The target is the twitching motility protein PilT from Actinomycetota, or possibly one domain of it. Its binding site is a mostly helical surface where arginines lie among nonpolar side chains.

Target sequence: MSGVTYDTGALLAAERDDRALWVRHRSLLEAGHLPVVPAPVVAQAWRGGGPRQASLARLLRGCRVEPLDERRARAVGALIAASGHDDVVDVAVVEGAARRRDLVWTSDPRDLGRVAAAADGDVSIEVV

The starting design is a 65-residue minibinder: DDEELDGESERFELAMEIFKERGLSEEEGWRRLLEFADFLMENHPGDFFITRSEAISAIEEFLNQ

Backbone model:
């Protein structure tokens, strides 16, 4: 079973109590898999916590948050150039997923497909 | 009437209600909610899709530690 990377749409679905998302998340945890969340994805979804985001906080504790250090940032920049897609967060999702051969859970597969084609890795995309 | 909660958000709304009943300010309650999220992952990691009674029991367990 390949690993899973979440994009921002997956986190927002969890925040909205999307049952299909939570069922799938539970299944990953029961199988001993930690989904990966790139740190920039957290930045897009997190707004300081509080009651509305406690469930998102719980989701994130069941994930591995991958930092965007300089090595990763340079790889993301190269992929921006290669793909022609300039959304740092989208590209970071695909860069990491390609490197790990993850399945990406996304709400918008069109833009990620273009980046994936440039990434030289096996990236599978699943719509949430 | 022990119905399953609609989602994780309802569990945390219930927790916040109970915290306020126990006298916590809104700011203190917010901090305790994040601690409760950690508590659930440490002590009840697979505990999703629970009933209202089960949610109250976990909240009380958290508050009594």
């Amino acid at each position: 079973m390949s690993g899973v990377t979440y994009d921002t749409g997956a986190l927002l679905a969890a925040e909205r109590d999307d049952r299909a998302l939570w069922v799938r998340h539970r299944s990953l945890l029961e199988a001993g898999h930690l989904p990966v969340v790139p740190a920039p994805v957290v930045a897009q979804a997190w707004r300081g916590g509080g009651p509305r985001q406690a469930s998102l906080a719980r989701l994130l504790r069941g994930c591995r948050v991958e930092p965007l250090d300089e090595r990763r940032a340079r790889a993301v920049g190269a992929l921006i150039a290669a793909s022609g897609h300039d959304d740092v967060v989208d590209v970071a999702v695909v860069e990491g997923a390609a490197r790990r051969r993850d399945l990406v859970w996304t709400s918008d597969p069109r833009d990620l497909g273009r980046v994936a084609a440039a990434a030289d890795g096996d990236v599978s995309i699943e719509v949430v | 009437d022990d119905e399953e909660l609609d989602g994780e958000s309802e569990r945390f709304e219930l927790a916040m209600e109970i915290f306020k009943e126990r006298g916590l300010s809104e700011e203190e309650g917010w901090r305790r909610l994040l601690e409760f999220a950690d508590f659930l992952m440490e002590n009840h990691p697979g505990d999703f899709f629970i009933t209202r009674s089960e949610a109250i029991s976990a909240i009380e367990e958290f508050l009594n530690q």

The binder meets the site with two helices and with loop residues. Each candidate is made from, and compared with, the best design so far, called the parent. Nothing here is measured in a laboratory: structures and outcomes alike are computed.

## Candidate 1

Problem: How would binding shift if the binder took on E8N in helix 1 and L34E in helix 2?

Solution: It would likely weaken, so the parent stays. Binder E8 forms a salt bridge with target R58, rests against W22 and makes a backbone hydrogen bond to D17; binder L34 only grazes target W46 and A57. The candidate cannot be placed reliably. Losing the salt bridge may contribute, but the two replacements cannot be judged separately.

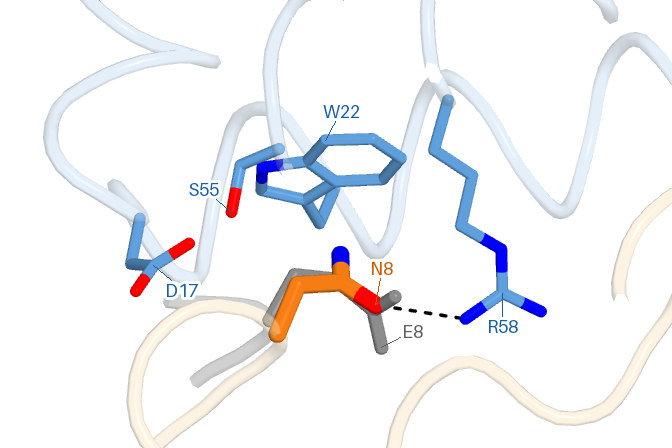
E8N, with the old side chain gray, the new one orange, and target D17, W22, S55 and R58 blue. In every panel, a dashed line is a polar contact in that particular model; the discussion ignores those that don't recur across predictions.

## Candidate 2

Problem: Is the loop variant G46Y predicted to outperform the parent at binding?

Solution: Yes, by a wide margin, and it becomes the parent. Glycine, which has no side chain, scarcely reaches target R26. Tyrosine lies against target L29 and E30, so its ring probably helps by covering surface that was left unused.

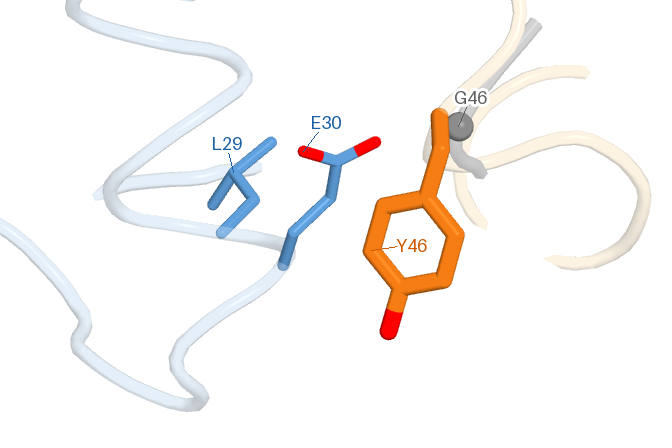
G46Y beside target L29 and E30.

## Candidate 3

Problem: Does the loop replacement F49S reduce how well the binder holds the target?

Solution: Yes, the predicted hold is greatly reduced, and F49 stays. Its ring nestles among target R19, W22, V23 and R26, whereas serine only brushes R19. Binder E4 also loses its salt bridge to R19, while binder D47 trades a backbone hydrogen bond to target R58 for a salt bridge. Emptying a nonpolar patch is the likely main cost.

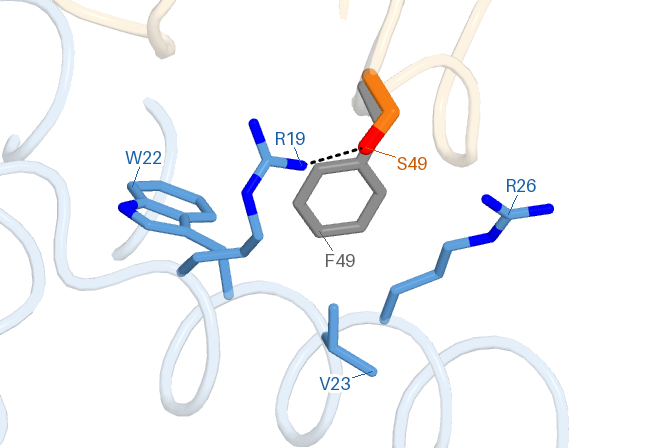
F49S among target R19, W22, V23 and R26.

## Candidate 4

Problem: True or false: with L33I in helix 2 and F49W in the loop, the binder no longer binds as well as the parent.

Solution: True, it is predicted to bind less well, and neither is kept. Binder L33 rests on target P51 and A54, but isoleucine hardly meets A54. Tryptophan retains target R19 and W22 and adds D17, yet gives up V23 and R26. Either change of shape could be responsible.

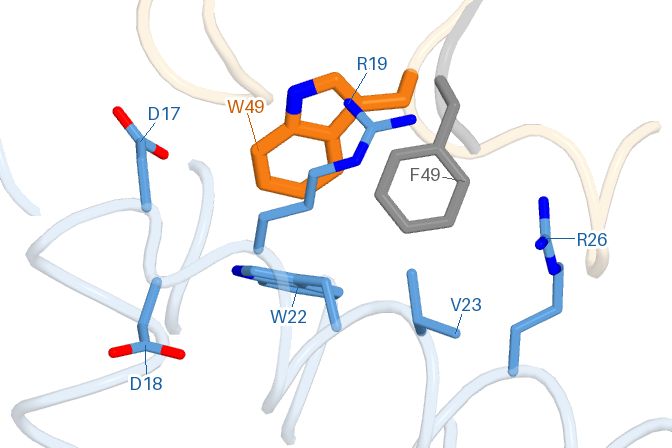
F49W with target D17, R19, W22, V23 and R26.

## Candidate 5

Problem: How would binding shift with S9H in helix 1?

Solution: It would probably weaken, so serine remains. S9 makes two hydrogen bonds to target D17, and histidine preserves only the backbone one. The small hydroxyl seems well placed to meet the carboxylate in a way that a ring cannot copy.

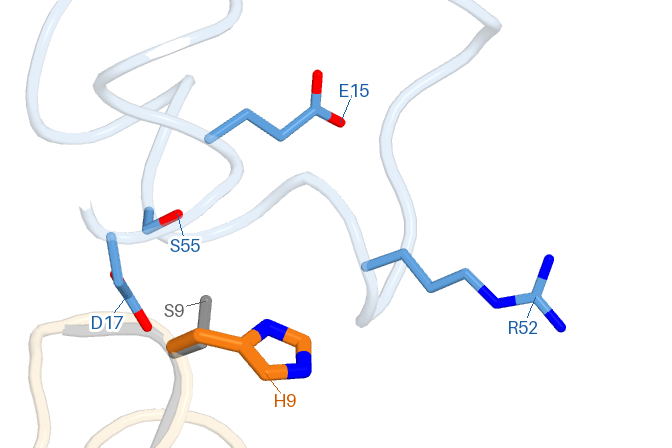
S9H near target E15, D17, R52 and S55.

## Candidate 6

Problem: Does a candidate with F12Q in helix 1 and D47L in the loop outperform the parent?

Solution: No, its computed binding falls far short, and it is dropped. In the parent, F12 covers target A54, S55 and R58, and binder D47 makes a backbone hydrogen bond to R58. No trustworthy arrangement emerges for the candidate. Removing the ring, disturbing the loop or both could be at fault.

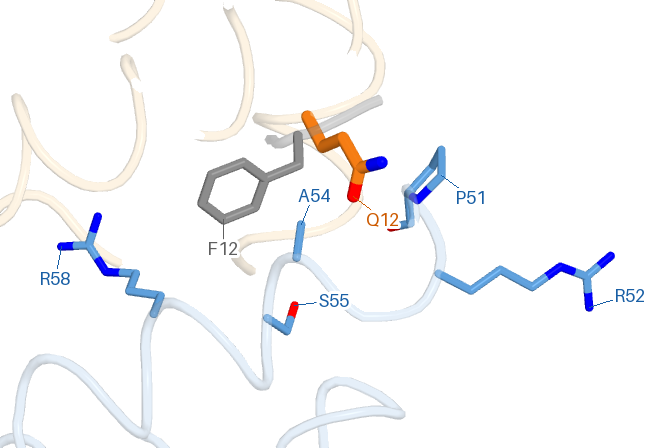
F12Q with target P51, R52, A54, S55 and R58.

## Candidate 7

Problem: Does F12I, on its own, loosen the binder's hold?

Solution: Yes, the modelled hold is much looser, and the parent stands. The ring that lay against target A54, S55 and R58 is gone, and the binder's placement becomes uncertain. Being nonpolar is evidently not enough here; isoleucine, shorter and branched near the backbone, probably lacks the necessary reach and shape.

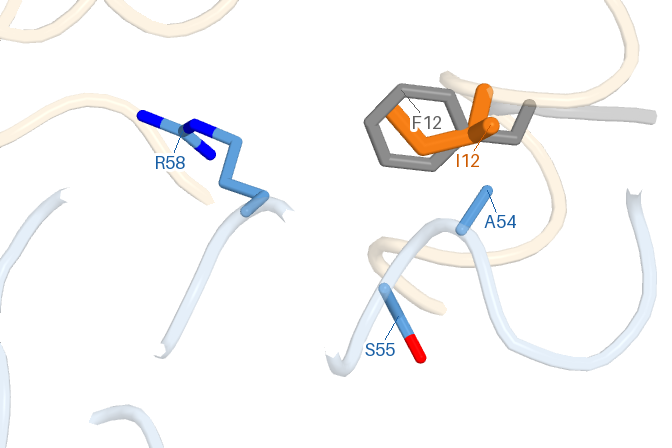
F12I facing target A54, S55 and R58.

## Candidate 8

Problem: True or false: with D38I in helix 2, the binder binds less well than the parent.

Solution: True, predicted binding declines, and D38 is retained. Aspartate forms a salt bridge with target R61, which isoleucine merely skims. A hydrocarbon cannot offset the arginine's positive charge, which plausibly explains the loss.

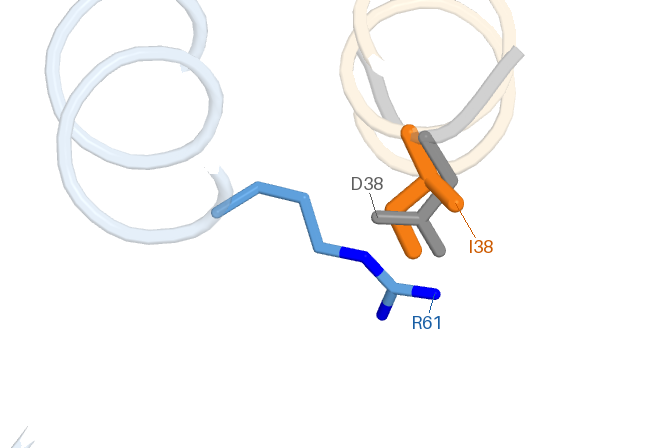
D38I next to target R61.

## Candidate 9

Problem: How would binding shift if the loop took on F49K?

Solution: It would likely weaken sharply, so the parent is unchanged. The ring's contacts with target R19, W22, V23 and R26 disappear, and lysine brings a positive charge close to R19. Repulsion may add to the damage, although the large loss with neutral serine suggests that missing packing is enough.

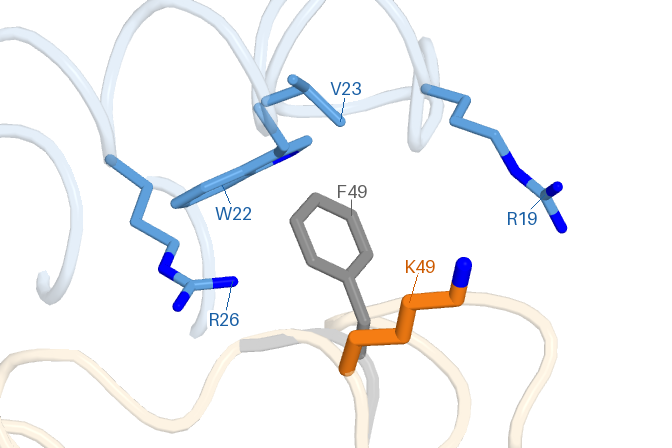
F49K with target R19, W22, V23 and R26.

## Candidate 10

Problem: Does M41Q, in helix 2, outperform the parent at binding?

Solution: Yes, it is predicted to outperform, and it becomes the parent. Methionine leans on target R58 and R61. Glutamine keeps the R61 contact, reaches G62 and hydrogen bonds to R58, while binder E42 also comes to rest on R61. An amide of similar length probably suits this spot because it offers arginine a polar partner as well as packing.

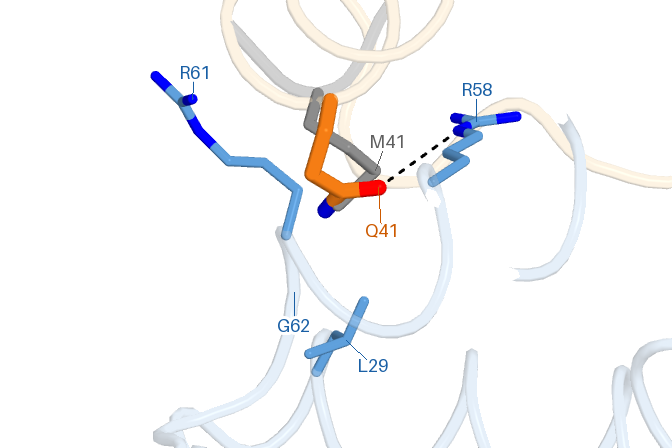
M41Q among target L29, R58, R61 and G62.

## Candidate 11

Problem: Do F12Y in helix 1 and W30L in helix 2 together reduce the binder's hold?

Solution: No, the predicted hold becomes firmer, and both pass into the new parent. Tyrosine keeps target A54 and S55 and exchanges R58 for P51. Binder W30 had rested on P51, whereas leucine only grazes target G49 and G50. Target R58 also loses its salt bridge with binder E8 and its backbone hydrogen bond with binder D47. These contacts do not clearly explain the gain, and neither replacement can take sole credit.

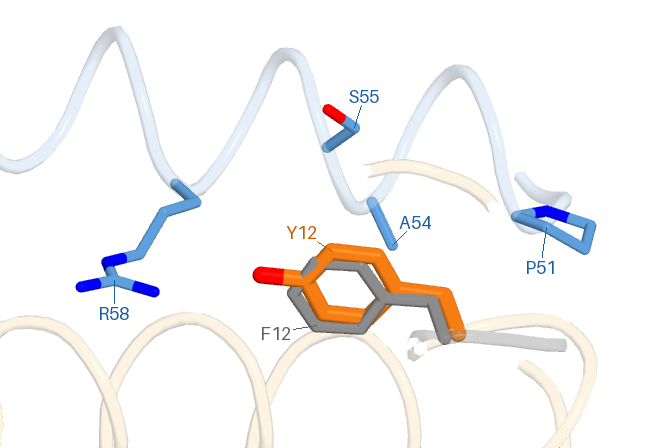
F12Y beside target P51, A54, S55 and R58.

## Candidate 12

Problem: True or false: with Q41D in helix 2, the binder no longer matches the parent at binding.

Solution: True, it is expected to bind far less well, and Q41 stays. Aspartate contacts target R61 and forms a salt bridge with it, but loses glutamine's hydrogen bond to R58 and its packing against R58 and G62. Binder P45 gains a backbone hydrogen bond to R58. Reach appears to matter more than charge here, since the longer methionine also touches R58.

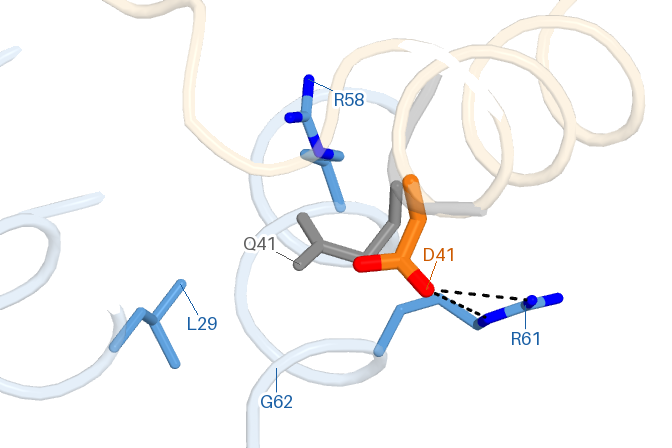
Q41D with target L29, R58, R61 and G62.

## Candidate 13

Problem: How would binding shift with Y12M in helix 1 and F49L in the loop?

Solution: It would likely weaken, so neither is adopted. Methionine touches target P51, A54 and S55, as tyrosine does. Leucine retains target R19 and V23 but loses W22 and R26. Binder E8 and D47 regain their bonds to target R58, and E8 adds contact with S55. The smaller footprint at position 49 is a plausible cause, though Y12M may share the blame.

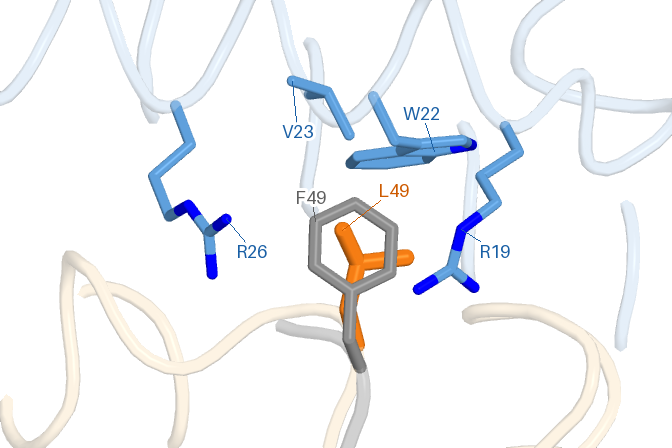
F49L near target R19, W22, V23 and R26.

## Candidate 14

Problem: Does the helix 2 variant A37K outperform the parent?

Solution: No, its predicted binding is far poorer, and it is set aside. Alanine's methyl group sits directly against target R58. With lysine, the complex has no dependable structure, but a long, positive side chain there could both crowd and repel the arginine.

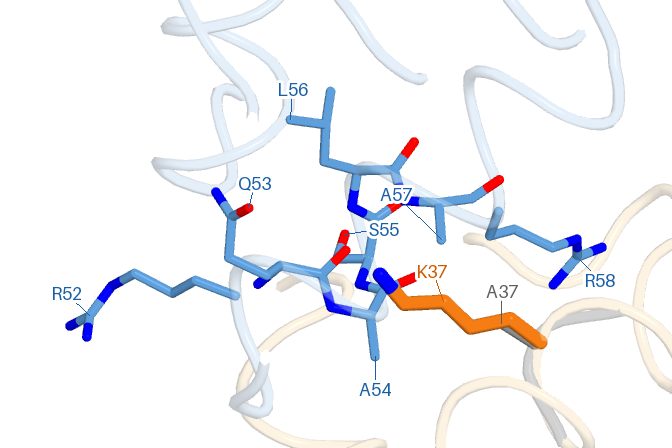
A37K laid onto the parent's pose, with target R52 through R58.

## Candidate 15

Problem: Does S9F, in helix 1, reduce how well the binder holds on?

Solution: Yes, the computed hold drops steeply, and serine stays. In this parent, S9 hydrogen bonds to target D17 and touches R52. The candidate cannot be positioned with confidence. Phenylalanine is bulky and has no hydroxyl, so this result, like that for histidine, points to a need for a small polar residue.

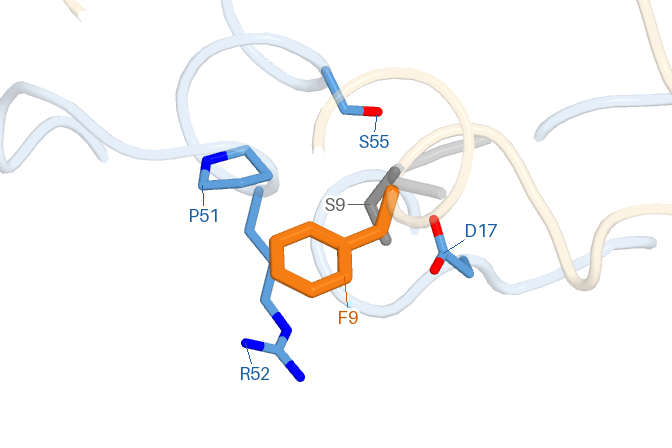
S9F overlaid on the parent's pose, with target D17, P51, R52 and S55.

## Candidate 16

Problem: True or false: with F49Q in the loop, the binder binds less well than the parent.

Solution: True, and the predicted loss is large, so F49 remains. No reliable bound arrangement is found. A flexible amide probably cannot stand in for a ring against target W22, V23 and the hydrocarbon stems of R19 and R26, in keeping with the serine and lysine results.

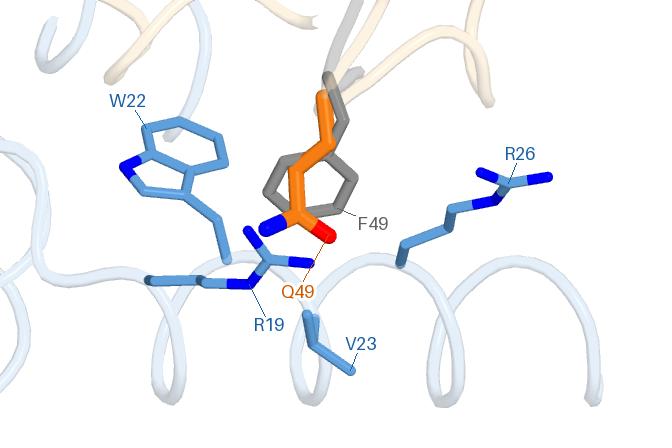
F49Q alongside target R19, W22, V23 and R26.

## Candidate 17

Problem: How would binding shift if the loop took on D47G?

Solution: It would probably weaken greatly, and the parent is kept. D47 has only a glancing contact with target R58 in this parent, and the candidate's placement is uncertain, so contacts do not explain the result. One possibility is that glycine loosens the loop that presents binder Y46, F48 and F49.

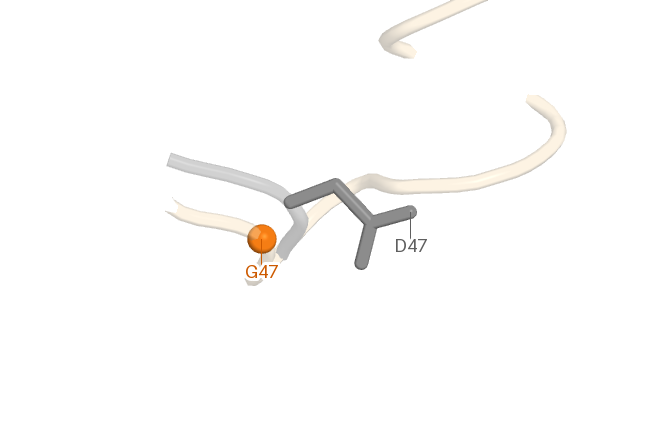
D47G, with no target residue close enough to be drawn.

## Candidate 18

Problem: Does a candidate with E4D near the N-terminus and L33E in helix 2 outperform the parent?

Solution: No, it is predicted to underperform badly, and both replacements are discarded. Binder E4 forms a salt bridge with target R19, while the shorter aspartate finds no lasting partner. Binder L33 covers target G50, P51 and A54, of which glutamate keeps only A54. Binder F49 also loses target R26. Both the shortened acid and the charge on a nonpolar patch may contribute.

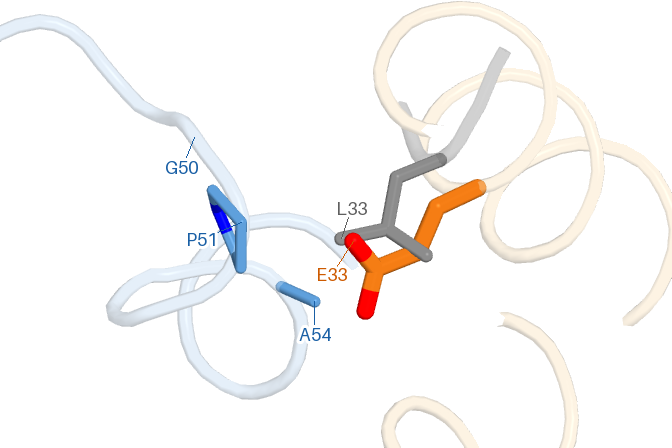
L33E facing target G50, P51 and A54.

## Candidate 19

Problem: Does A37L, in helix 2, lessen the binder's hold?

Solution: Yes, the modelled hold is reduced, and alanine stays. Leucine touches target A57 and R61 as well as R58, and new hydrogen bonds join binder S9 to target S55 and binder Y12 to target R58. However, binder L33 loses target P51 and A54, and binder Q41 loses its hydrogen bond to R58. The extra bulk seems to shift the interface at its neighbours' expense.

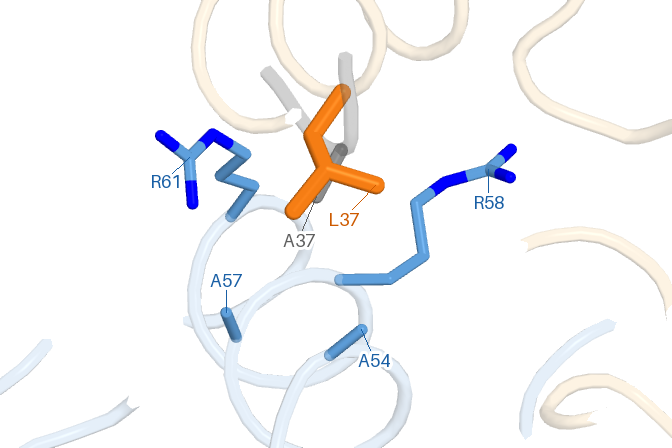
A37L among target A54, A57, R58 and R61.

## What this target wants

The best design is candidate 11, which carries F12Y, W30L, M41Q and G46Y. It is predicted to bind far better than the starting design, and its interface is modelled with confidence.

Final sequence: DDEELDGESERYELAMEIFKERGLSEEEGLRRLLEFADFLQENHPYDFFITRSEAISAIEEFLNQ

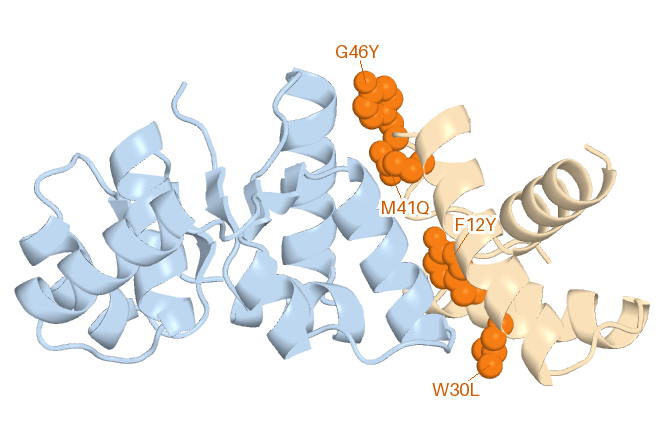
The whole final complex, with the target pale blue, the binder pale orange and the side chains that differ from the start as orange spheres.

The predictions favor an aromatic binder loop: Y46 against target L29 and E30, and F49 across target R19, W22, V23 and R26. Binder F48 also packs here but is never varied. Polar or charged residues at 49 are very costly, and tryptophan and leucine, each tried only with another replacement, fall short too. Aspartate is preferred to glycine at binder position 47, perhaps because it supports the loop's shape.

On the binder's helices, they favor serine at 9 for target D17, an aromatic ring at 12 over target A54 and S55, and probably leucine at 33 over target G50, P51 and A54. Around target R58 and R61, the preferred binder residues are a small alanine at 37, an acid at 38 and a glutamine at 41 that is long enough to hydrogen bond to R58.

The predictions argue against bulk at binder positions 9 and 37, positive charge beside the target's arginines, and shortening position 41, even when that adds a salt bridge.